# A nanobody against Immunity protein 40

Our target is Immunity protein 40 from Atopobium, or possibly one domain of it.

Here is the target sequence: MENLKQETLEIMSKYGKGIDDIAFVCGDDYIIPTELFWKRADTEYEPSFGIVDVATDLKVVFCDGSWLERHNYDCSEWWEYKKTPSENDMVLERDVPSLFGWDDTLNEIRQGL

And here is the starting nanobody: QVQLQESGGGLVQAGGSLRLSCAASGNRDVILRNGWYRQAPGKEREFVASIYINGRINYADSVKGRFTISRDNAKNTVYLQMNSLKPEDTAVYYCAVLAVRLGPSLELYDYWGQGTQVTVSS

Predicted starting complex, target first:
């Protein structure tokens, strides 16, 4: 049994997010009030029961444009933290010899690590 | 897609005031953040002020206490009230929007206005 509010606070802390960093909470089609989310999330549920319980499109969006989304695999469900690559990053274009490298990142493949 | 129209720039004496406006239109995206940036000749673009959808506001240190950002949600317009203007505030002022398109995969978009000239004479 997990409490969704506590689960949300724990992953926010892992990624350095406080309550003041939440911009809004939403589904695929609309925003819900953030205060309503906290009230409804203060509920125990079984994340390992084999049926996804939390709304599958639920997202918590942060002011920096990163967000939490629901993921599931093999009878379990959880939050994942996501961030879109930003144009503000200094992006260099590189050639790579392959996209495949057994648990390697692109940079590790390019550098032969 | 968001389209932005700035207005309110012009020439003003030092110590004077101007109010910039940025009206947003043509938009199915959620505006996460409205911002003002400025660029003086020969300098890099710099942050001035921002307001987030949740009401959080930030200012650059150089404008704190003199500039005020505000938002009128009914008009979809953001304002920059600039008081106690100095010659150093002379720049092209740009409004910018960070927007989010809802859906199964969230998409982020940056939109920029064309800029409005602010000139502060000594």
């Amino acid at each position: 049994m997990e409490n969704l509010k506590q689960e949300t606070l724990e992953i926010m802390s892992k990624y350095g997010k406080g309550i003041d960093d939440i911009a809004f909470v939403c589904g695929d089609d609309y925003i819900i009030p953030t205060e309503l989310f906290w009230k409804r999330a203060d509920t125990e549920y079984e994340p390992s029961f084999g049926i996804v319980d939390v709304a599958t499109d639920l997202k918590v969006v942060f002011c920096d444009g990163s967000w939490l989304e629901r993921h599931n695999y093999d009878c379990s469900e959880w939050w994942e933290y996501k961030k879109t690559p930003s144009e503000n990053d200094m992006v260099l274009e590189r050639d790579v010899p392959s996209l495949f490298g057994w648990d390697d990142t692109l940079n590790e493949i390019r550098q032969g690590l | 897609q968001v389209q932005l129209q700035e207005s309110g720039g012009g020439l003003v004496q030092a110590g004077g005031s101007l109010r910039l406006s940025c009206a947003a239109s043509g938009n199915r995206d959620v505006i996460l953040r409205n911002g003002w940036y400025r660029q003086a000749p020969g300098k890099e673009r710099e942050f001035v002020a921002s307001i987030y959808i949740n009401g959080r506001i930030n200012y650059a240190d150089s404008v704190k206490g003199r500039f005020t950002i505000s938002r009128d949600n009914a008009k979809n317009t953001v304002y920059l009230q600039m008081n106690s203007l100095k010659p150093e505030d002379t720049a092209v002022y740009y409004c910018a929007v960070l927007a989010v398109r809802l859906g199964p995969s969230l998409e982020l978009y940056d939109y920029w206005g064309q800029g409005t000239q602010v000139t502060v004479s000594s």

I number each chain sequentially, without an antibody numbering scheme. Every structure and binding outcome here is a computer prediction, not a measurement.

The site is a largely hydrophobic surface of strands and loops, including the target's A23, F24, I31, C63 and W67, bordered by charged D21, D28 and K59. The binder's V30, L32, I53, V100 and L102 gather around target F24. Its CDR2 reaches C63 and D21, while CDR3 runs past D28 and K59 toward W67.

At each step, a script changes the best design so far, which I call the template, and we compare the two.

## The strand surface and its edges

We begin with V100W in CDR3, and the binder ends up binding worse in the prediction. The binder's valine rests against target F24, but with tryptophan the model finds no convincing arrangement of the complex. I suspect the large ring lacks room. We keep the starting template.

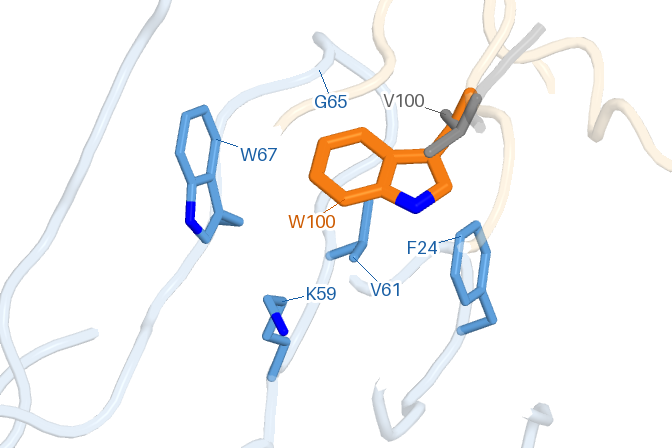
V100W near target F24, K59 and W67, with the old side chain gray, the new one orange and target residues blue. In every panel, a dashed line is a polar contact in that particular model; the text counts only contacts that most of the models share.

Step two combines L32W and L106M, and the prediction is that they weaken binding. In the template, L32 touches target F24 and C63, and L106 lies against target K59 and W67. The variant has no reliable placement, so I cannot read new contacts or divide the blame.

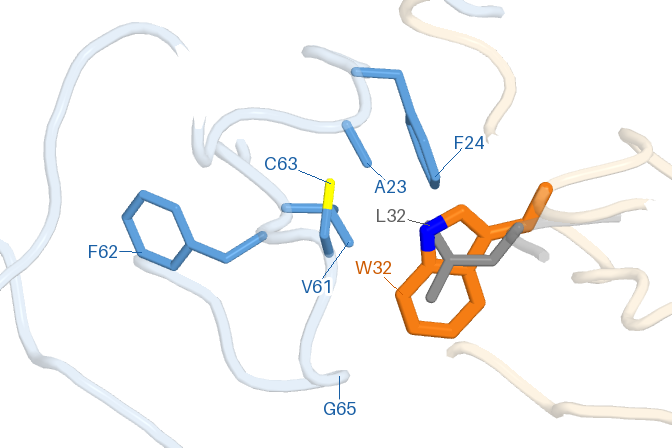
L32W with target A23, F24, V61 and C63.

In the R56H and L106T variant, predicted recognition of the target is poorer than in the template. Arginine forms a salt bridge with target D21, whereas the shorter, mostly neutral histidine only grazes D20 and D21. Threonine keeps target W67 but loses K59. The binder's N54 also trades its hydrogen bond to the target's I22 backbone for contact with C63. Any of these losses could matter.

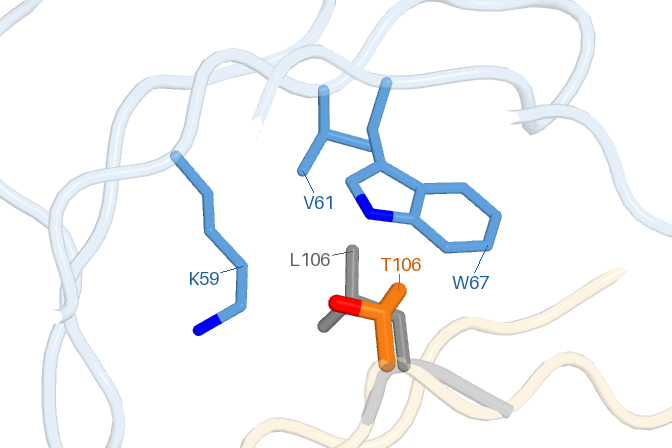
L106T with target K59, V61 and W67.

As for Y52T with L106F, the binder is expected to bind worse. Threonine still touches target C63, as tyrosine does. Phenylalanine keeps K59 and W67 and adds target V61, which the binder's L32 now reaches too. But the binder's G103 loses its backbone hydrogen bond to K59, so the extra packing may come at a price.

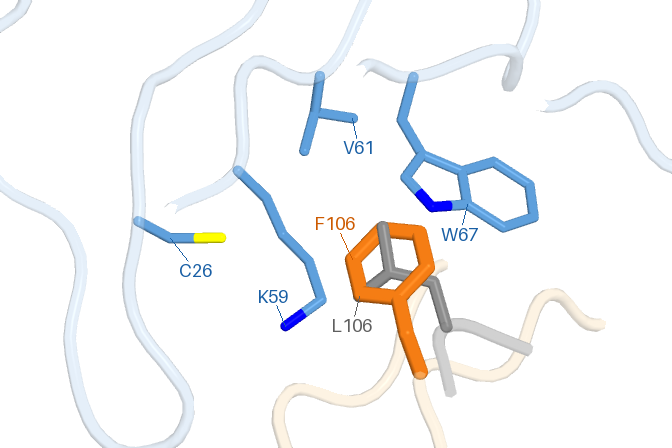
L106F with target C26, K59, V61 and W67.

Next come V30F and G103R, which the model says weaken binding greatly. The template's V30 nestles against target F24 and I31, while G103 uses its backbone to hydrogen-bond with the target's D28 backbone and with K59. The variant cannot be placed with confidence. Phenylalanine may crowd the surface, or the loop may need glycine's flexibility. The template is still our starting design.

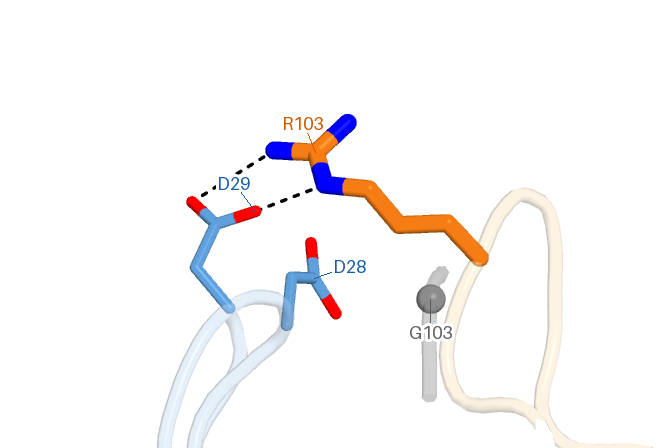
G103R beside target D28 and D29.

## CDR1 and the F24 patch

Step six changes the binder's own position 29, and in this D29L variant, computed recognition is improved over the template. Neither side chain holds a steady target contact, although the binder's L32 gains contact with target A23. Removing a negative charge may help against an acidic target, or CDR1 may settle differently. We carry D29L forward.

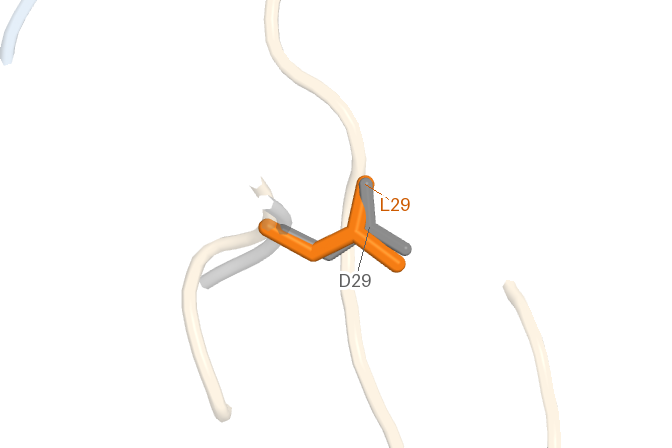
D29L, with no target residue close enough to draw.

With I53F and S105H, the binder ends up with better predicted binding. Isoleucine touches target A23 and F24; phenylalanine touches F24 and I31. A broad aromatic ring plausibly suits this hydrophobic patch. Position 105 has no lasting contact before or after, but I cannot rule out its contribution. Both changes join the template.

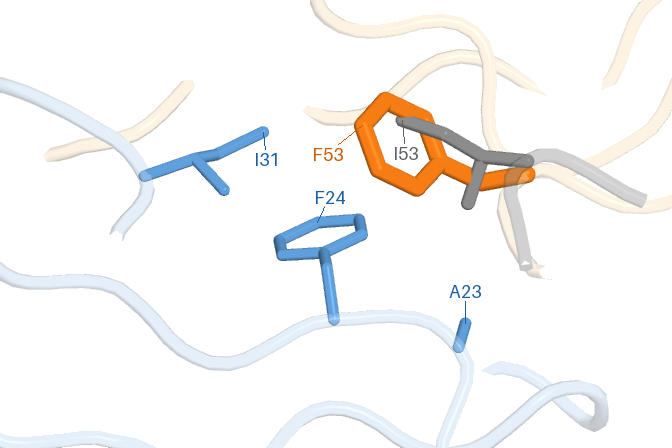
I53F with target A23, F24 and I31.

My expectation from the model is that L32G with L106I weakens binding severely. Leucine at 32 covers target A23 and F24, while glycine hardly reaches F24 and probably leaves a gap. Isoleucine at 106 preserves the contacts with target K59 and W67. The binder's R28 gains a salt bridge to target D29 and a hydrogen bond to the target's D28 backbone, yet these do not rescue the variant.

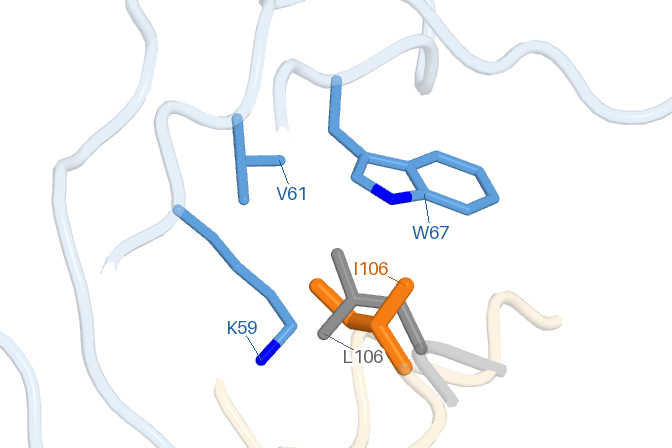
L106I with target K59, V61 and W67.

In the N34T variant, predicted recognition is about equal to the template's. Neither asparagine nor threonine engages the target consistently, which fits a mild polar swap outside the contact surface. We leave the template alone.

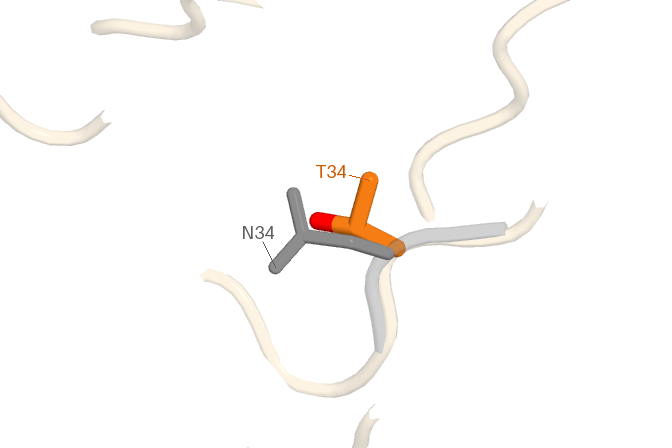
N34T, with no target residue near enough to show.

As for F53Y with L106I, the binder is predicted to bind about as well as before. Tyrosine keeps the ring against target F24 and I31 and also touches A23, while isoleucine again holds K59 and W67. Neither is adopted. Since L106I is tolerated here, L32G looks like the likelier culprit in step eight.

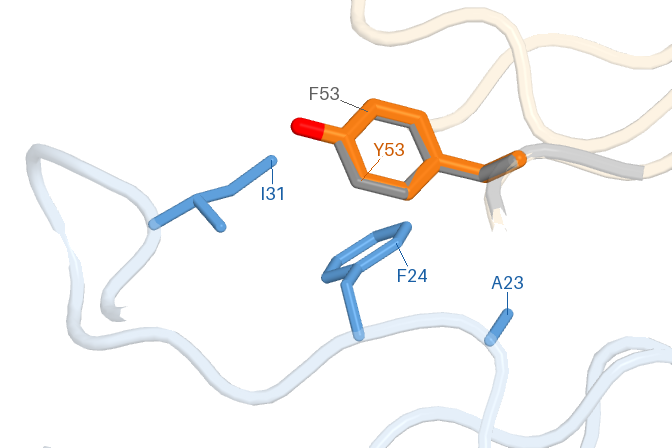
F53Y with target A23, F24 and I31.

## From D28 across to C63 and W67

Step eleven pairs Y52A with P104I, and the forecast is much weaker binding. Alanine still meets target C63, but offers far less surface than tyrosine. Proline sits against target D28, whereas isoleucine only brushes D28 and K59, and losing proline's rigidity may loosen the loop. A new hydrogen bond from the binder's R33 to the target's C63 backbone does not compensate.

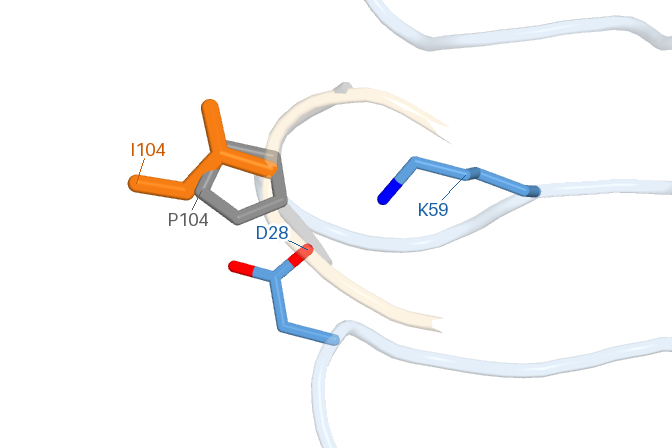
P104I with target D28 and K59.

In the variant with R28G and L108F, modelled recognition is improved. Leucine at 108 touches target G65, and phenylalanine extends that contact to W67. Glycine leaves the target's backbone exposed, so a flat ring can plausibly lie there while meeting the tryptophan. The binder's position 28 has no steady contact either way, though glycine could affect CDR1's shape. We take both into the template without separating their effects.

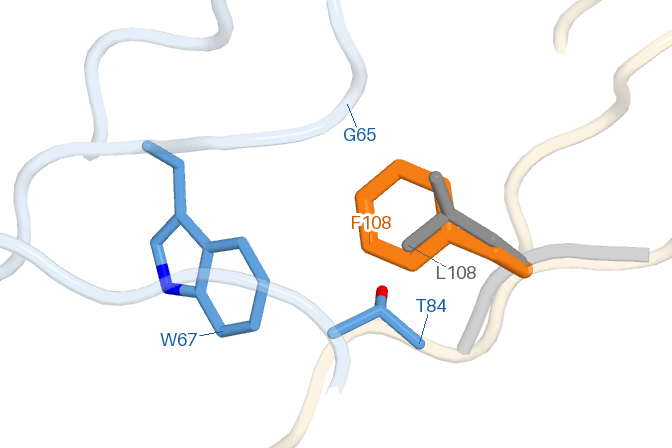
L108F with target G65, W67 and T84.

With Y52E and F53L, the binder ends up binding far worse in the model. Glutamate keeps contact with target C63 but brings a negative charge near acidic residues. Phenylalanine, which in this template spans target A23, F24 and I31, gives way to a leucine that misses I31. The binder's N54 also stops packing against I22 and A23. Its L32 reaches target V61 and its R33 bonds to the C63 backbone, but apparently losing both rings costs more.

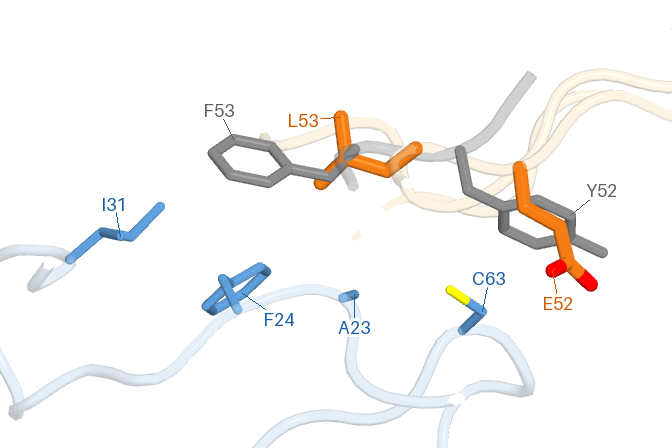
F53L and Y52E with target A23, F24, I31 and C63.

The prediction for N34T with D110E is that binding stays essentially unchanged. Both positions lack stable target contacts before and after, and both swaps are conservative. The binder's F108 picks up target T84 without evident benefit, so the template stands.

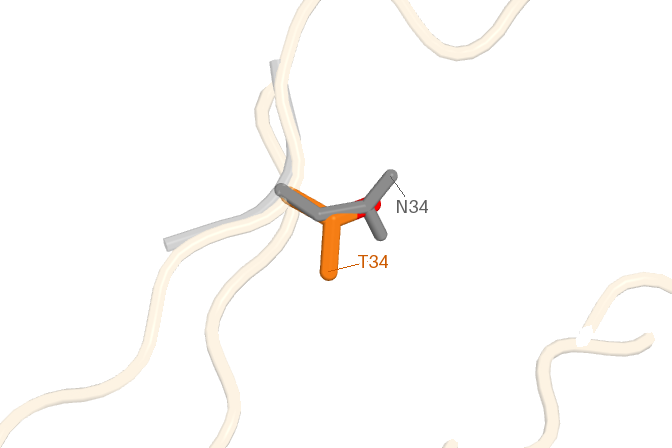
N34T, again with no target residue within drawing range.

In the L32W and F108S variant, predicted recognition is far poorer. Tryptophan keeps target F24, gives up A23, reaches V61 and G65, and hydrogen-bonds to the F62 backbone. Meanwhile, the binder's F53 loses A23 and its L102 loses F24, as though the big ring displaces its neighbors. Serine also gives up phenylalanine's contacts with G65 and W67. Either change could be costly.

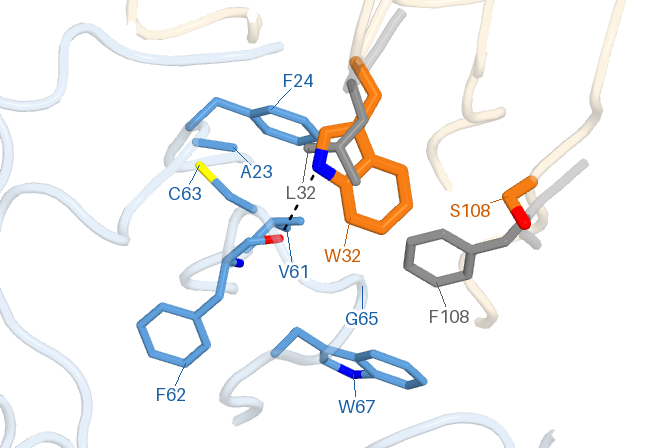
L32W and F108S with target F24, V61, F62, G65 and W67.

As for F53N with F108Y, the binder is expected to bind worse. Asparagine stays beside target A23 and F24 but loses I31, putting a polar amide on a hydrophobic patch. Tyrosine retains G65 and W67 and adds a hydrogen bond to the target's G65 backbone. That makes F53N my main suspect, though neither change is tested alone.

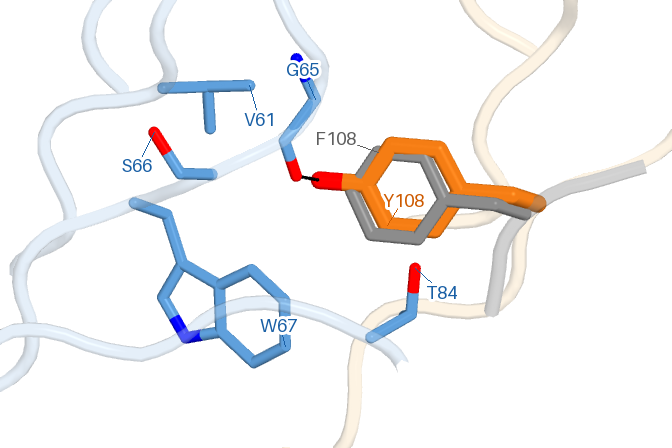
F108Y with target G65, S66 and W67.

## The side chains around F24 and C63

Step seventeen combines L32G with Y52W, and I expect from the calculation that they weaken binding sharply. Glycine gives up leucine's hold on target A23 and F24, and the binder's F53 loses A23 too. Tryptophan touches target C63 just as tyrosine does. The large drop echoes step eight, again suggesting that position 32 needs a side chain.

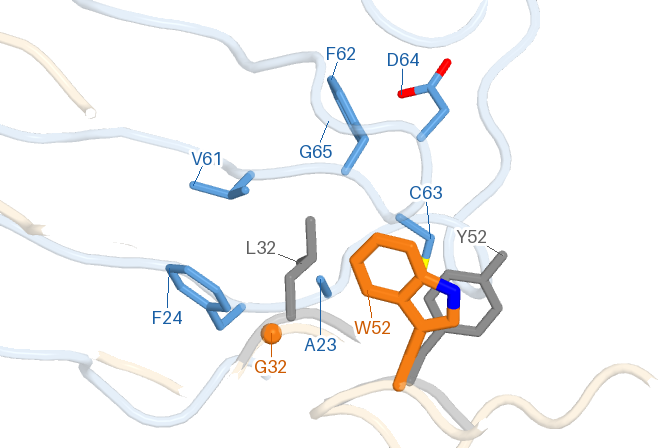
L32G and Y52W with target A23, F24 and C63.

In the L32V and V100L variant, computed recognition is poorer than in the template. Both positions keep target F24. Valine at 32 exchanges A23 for C63, and leucine at 100 adds V61, but the binder's L102 loses F24. These residues seem to fit together closely enough that even modest size changes disturb the cluster.

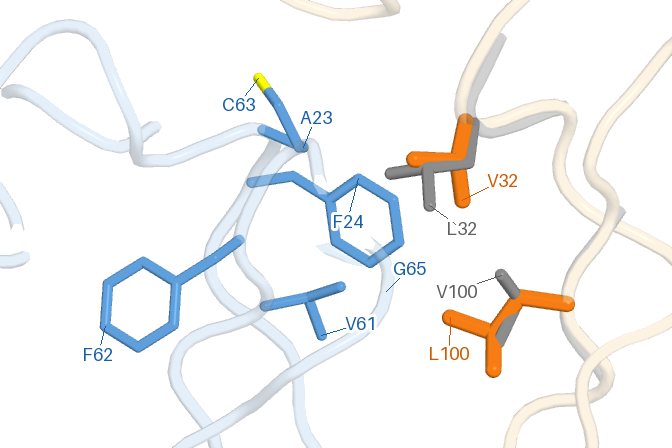
L32V and V100L with target A23, F24, V61 and C63.

With Y52M and L102V, the binder ends up with much weaker predicted binding. Methionine maintains the contact with target C63. Leucine at 102 spans target F24, C26 and Y30, but the shorter valine misses Y30. The binder's G103 also loses its backbone hydrogen bond to D28, and its N54 no longer packs against I22. Shortening position 102 may unseat CDR3, although Y52M could contribute.

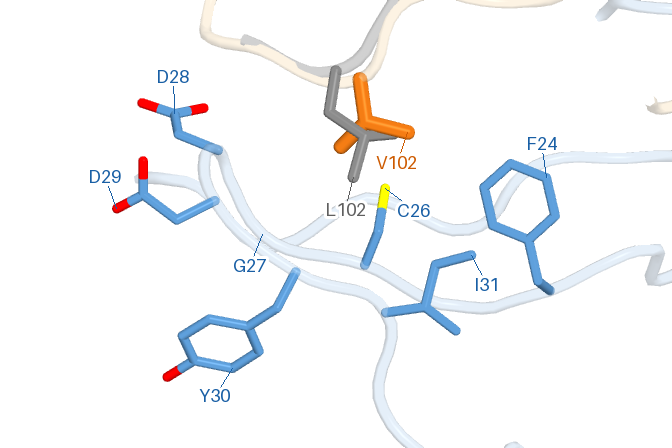
L102V with target F24, C26, D28 and Y30.

## What this target wants

The best design is the template from step twelve, carrying R28G, D29L, I53F, S105H and L108F. It is predicted to bind far better than the start, with moderate confidence in the modelled interface.

Here is its sequence: QVQLQESGGGLVQAGGSLRLSCAASGNGLVILRNGWYRQAPGKEREFVASIYFNGRINYADSVKGRFTISRDNAKNTVYLQMNSLKPEDTAVYYCAVLAVRLGPHLEFYDYWGQGTQVTVSS

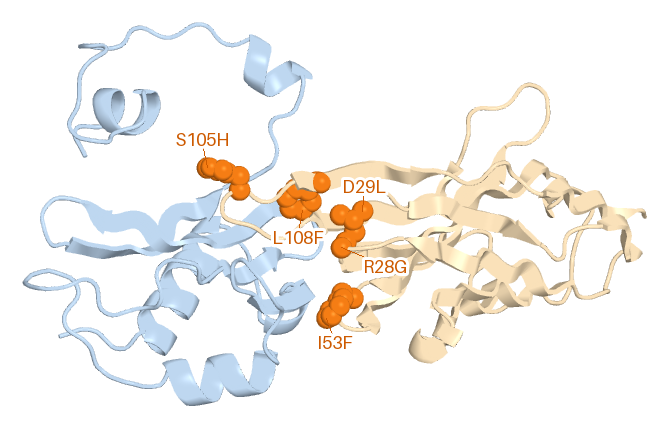
The whole final complex, with the target pale blue, the binder pale orange and side chains that differ from the start as orange spheres.

The predictions favor a close-fitting hydrophobic cluster around target F24: valine at binder positions 30 and 100, and leucine at 32 and 102. They favor phenylalanine or tyrosine at 53, reaching target I31, and phenylalanine at 108, against G65 and W67. Leucine or isoleucine suits 106, beside K59 and W67. Away from direct contact, leucine is preferred to aspartate at binder position 29.

At the rim, the favored design keeps Y52 against target C63, N54 hydrogen-bonded to the D20 and I22 backbones, and R56 paired with D21. Its G103 and P104 hold CDR3 against D28. Every variant replacing Y52 fares worse, although the C63 contact survives and another change always comes along.

Most changes arrive in pairs, so these preferences are inferences. The predictions argue against tryptophan at 32 or 100, glycine at 32, a shorter side chain at 102, and giving up the rings at 53 and 108. Above all, they discourage gaining a contact at the cost of the packing around F24 or the backbone hydrogen bonds of CDR3.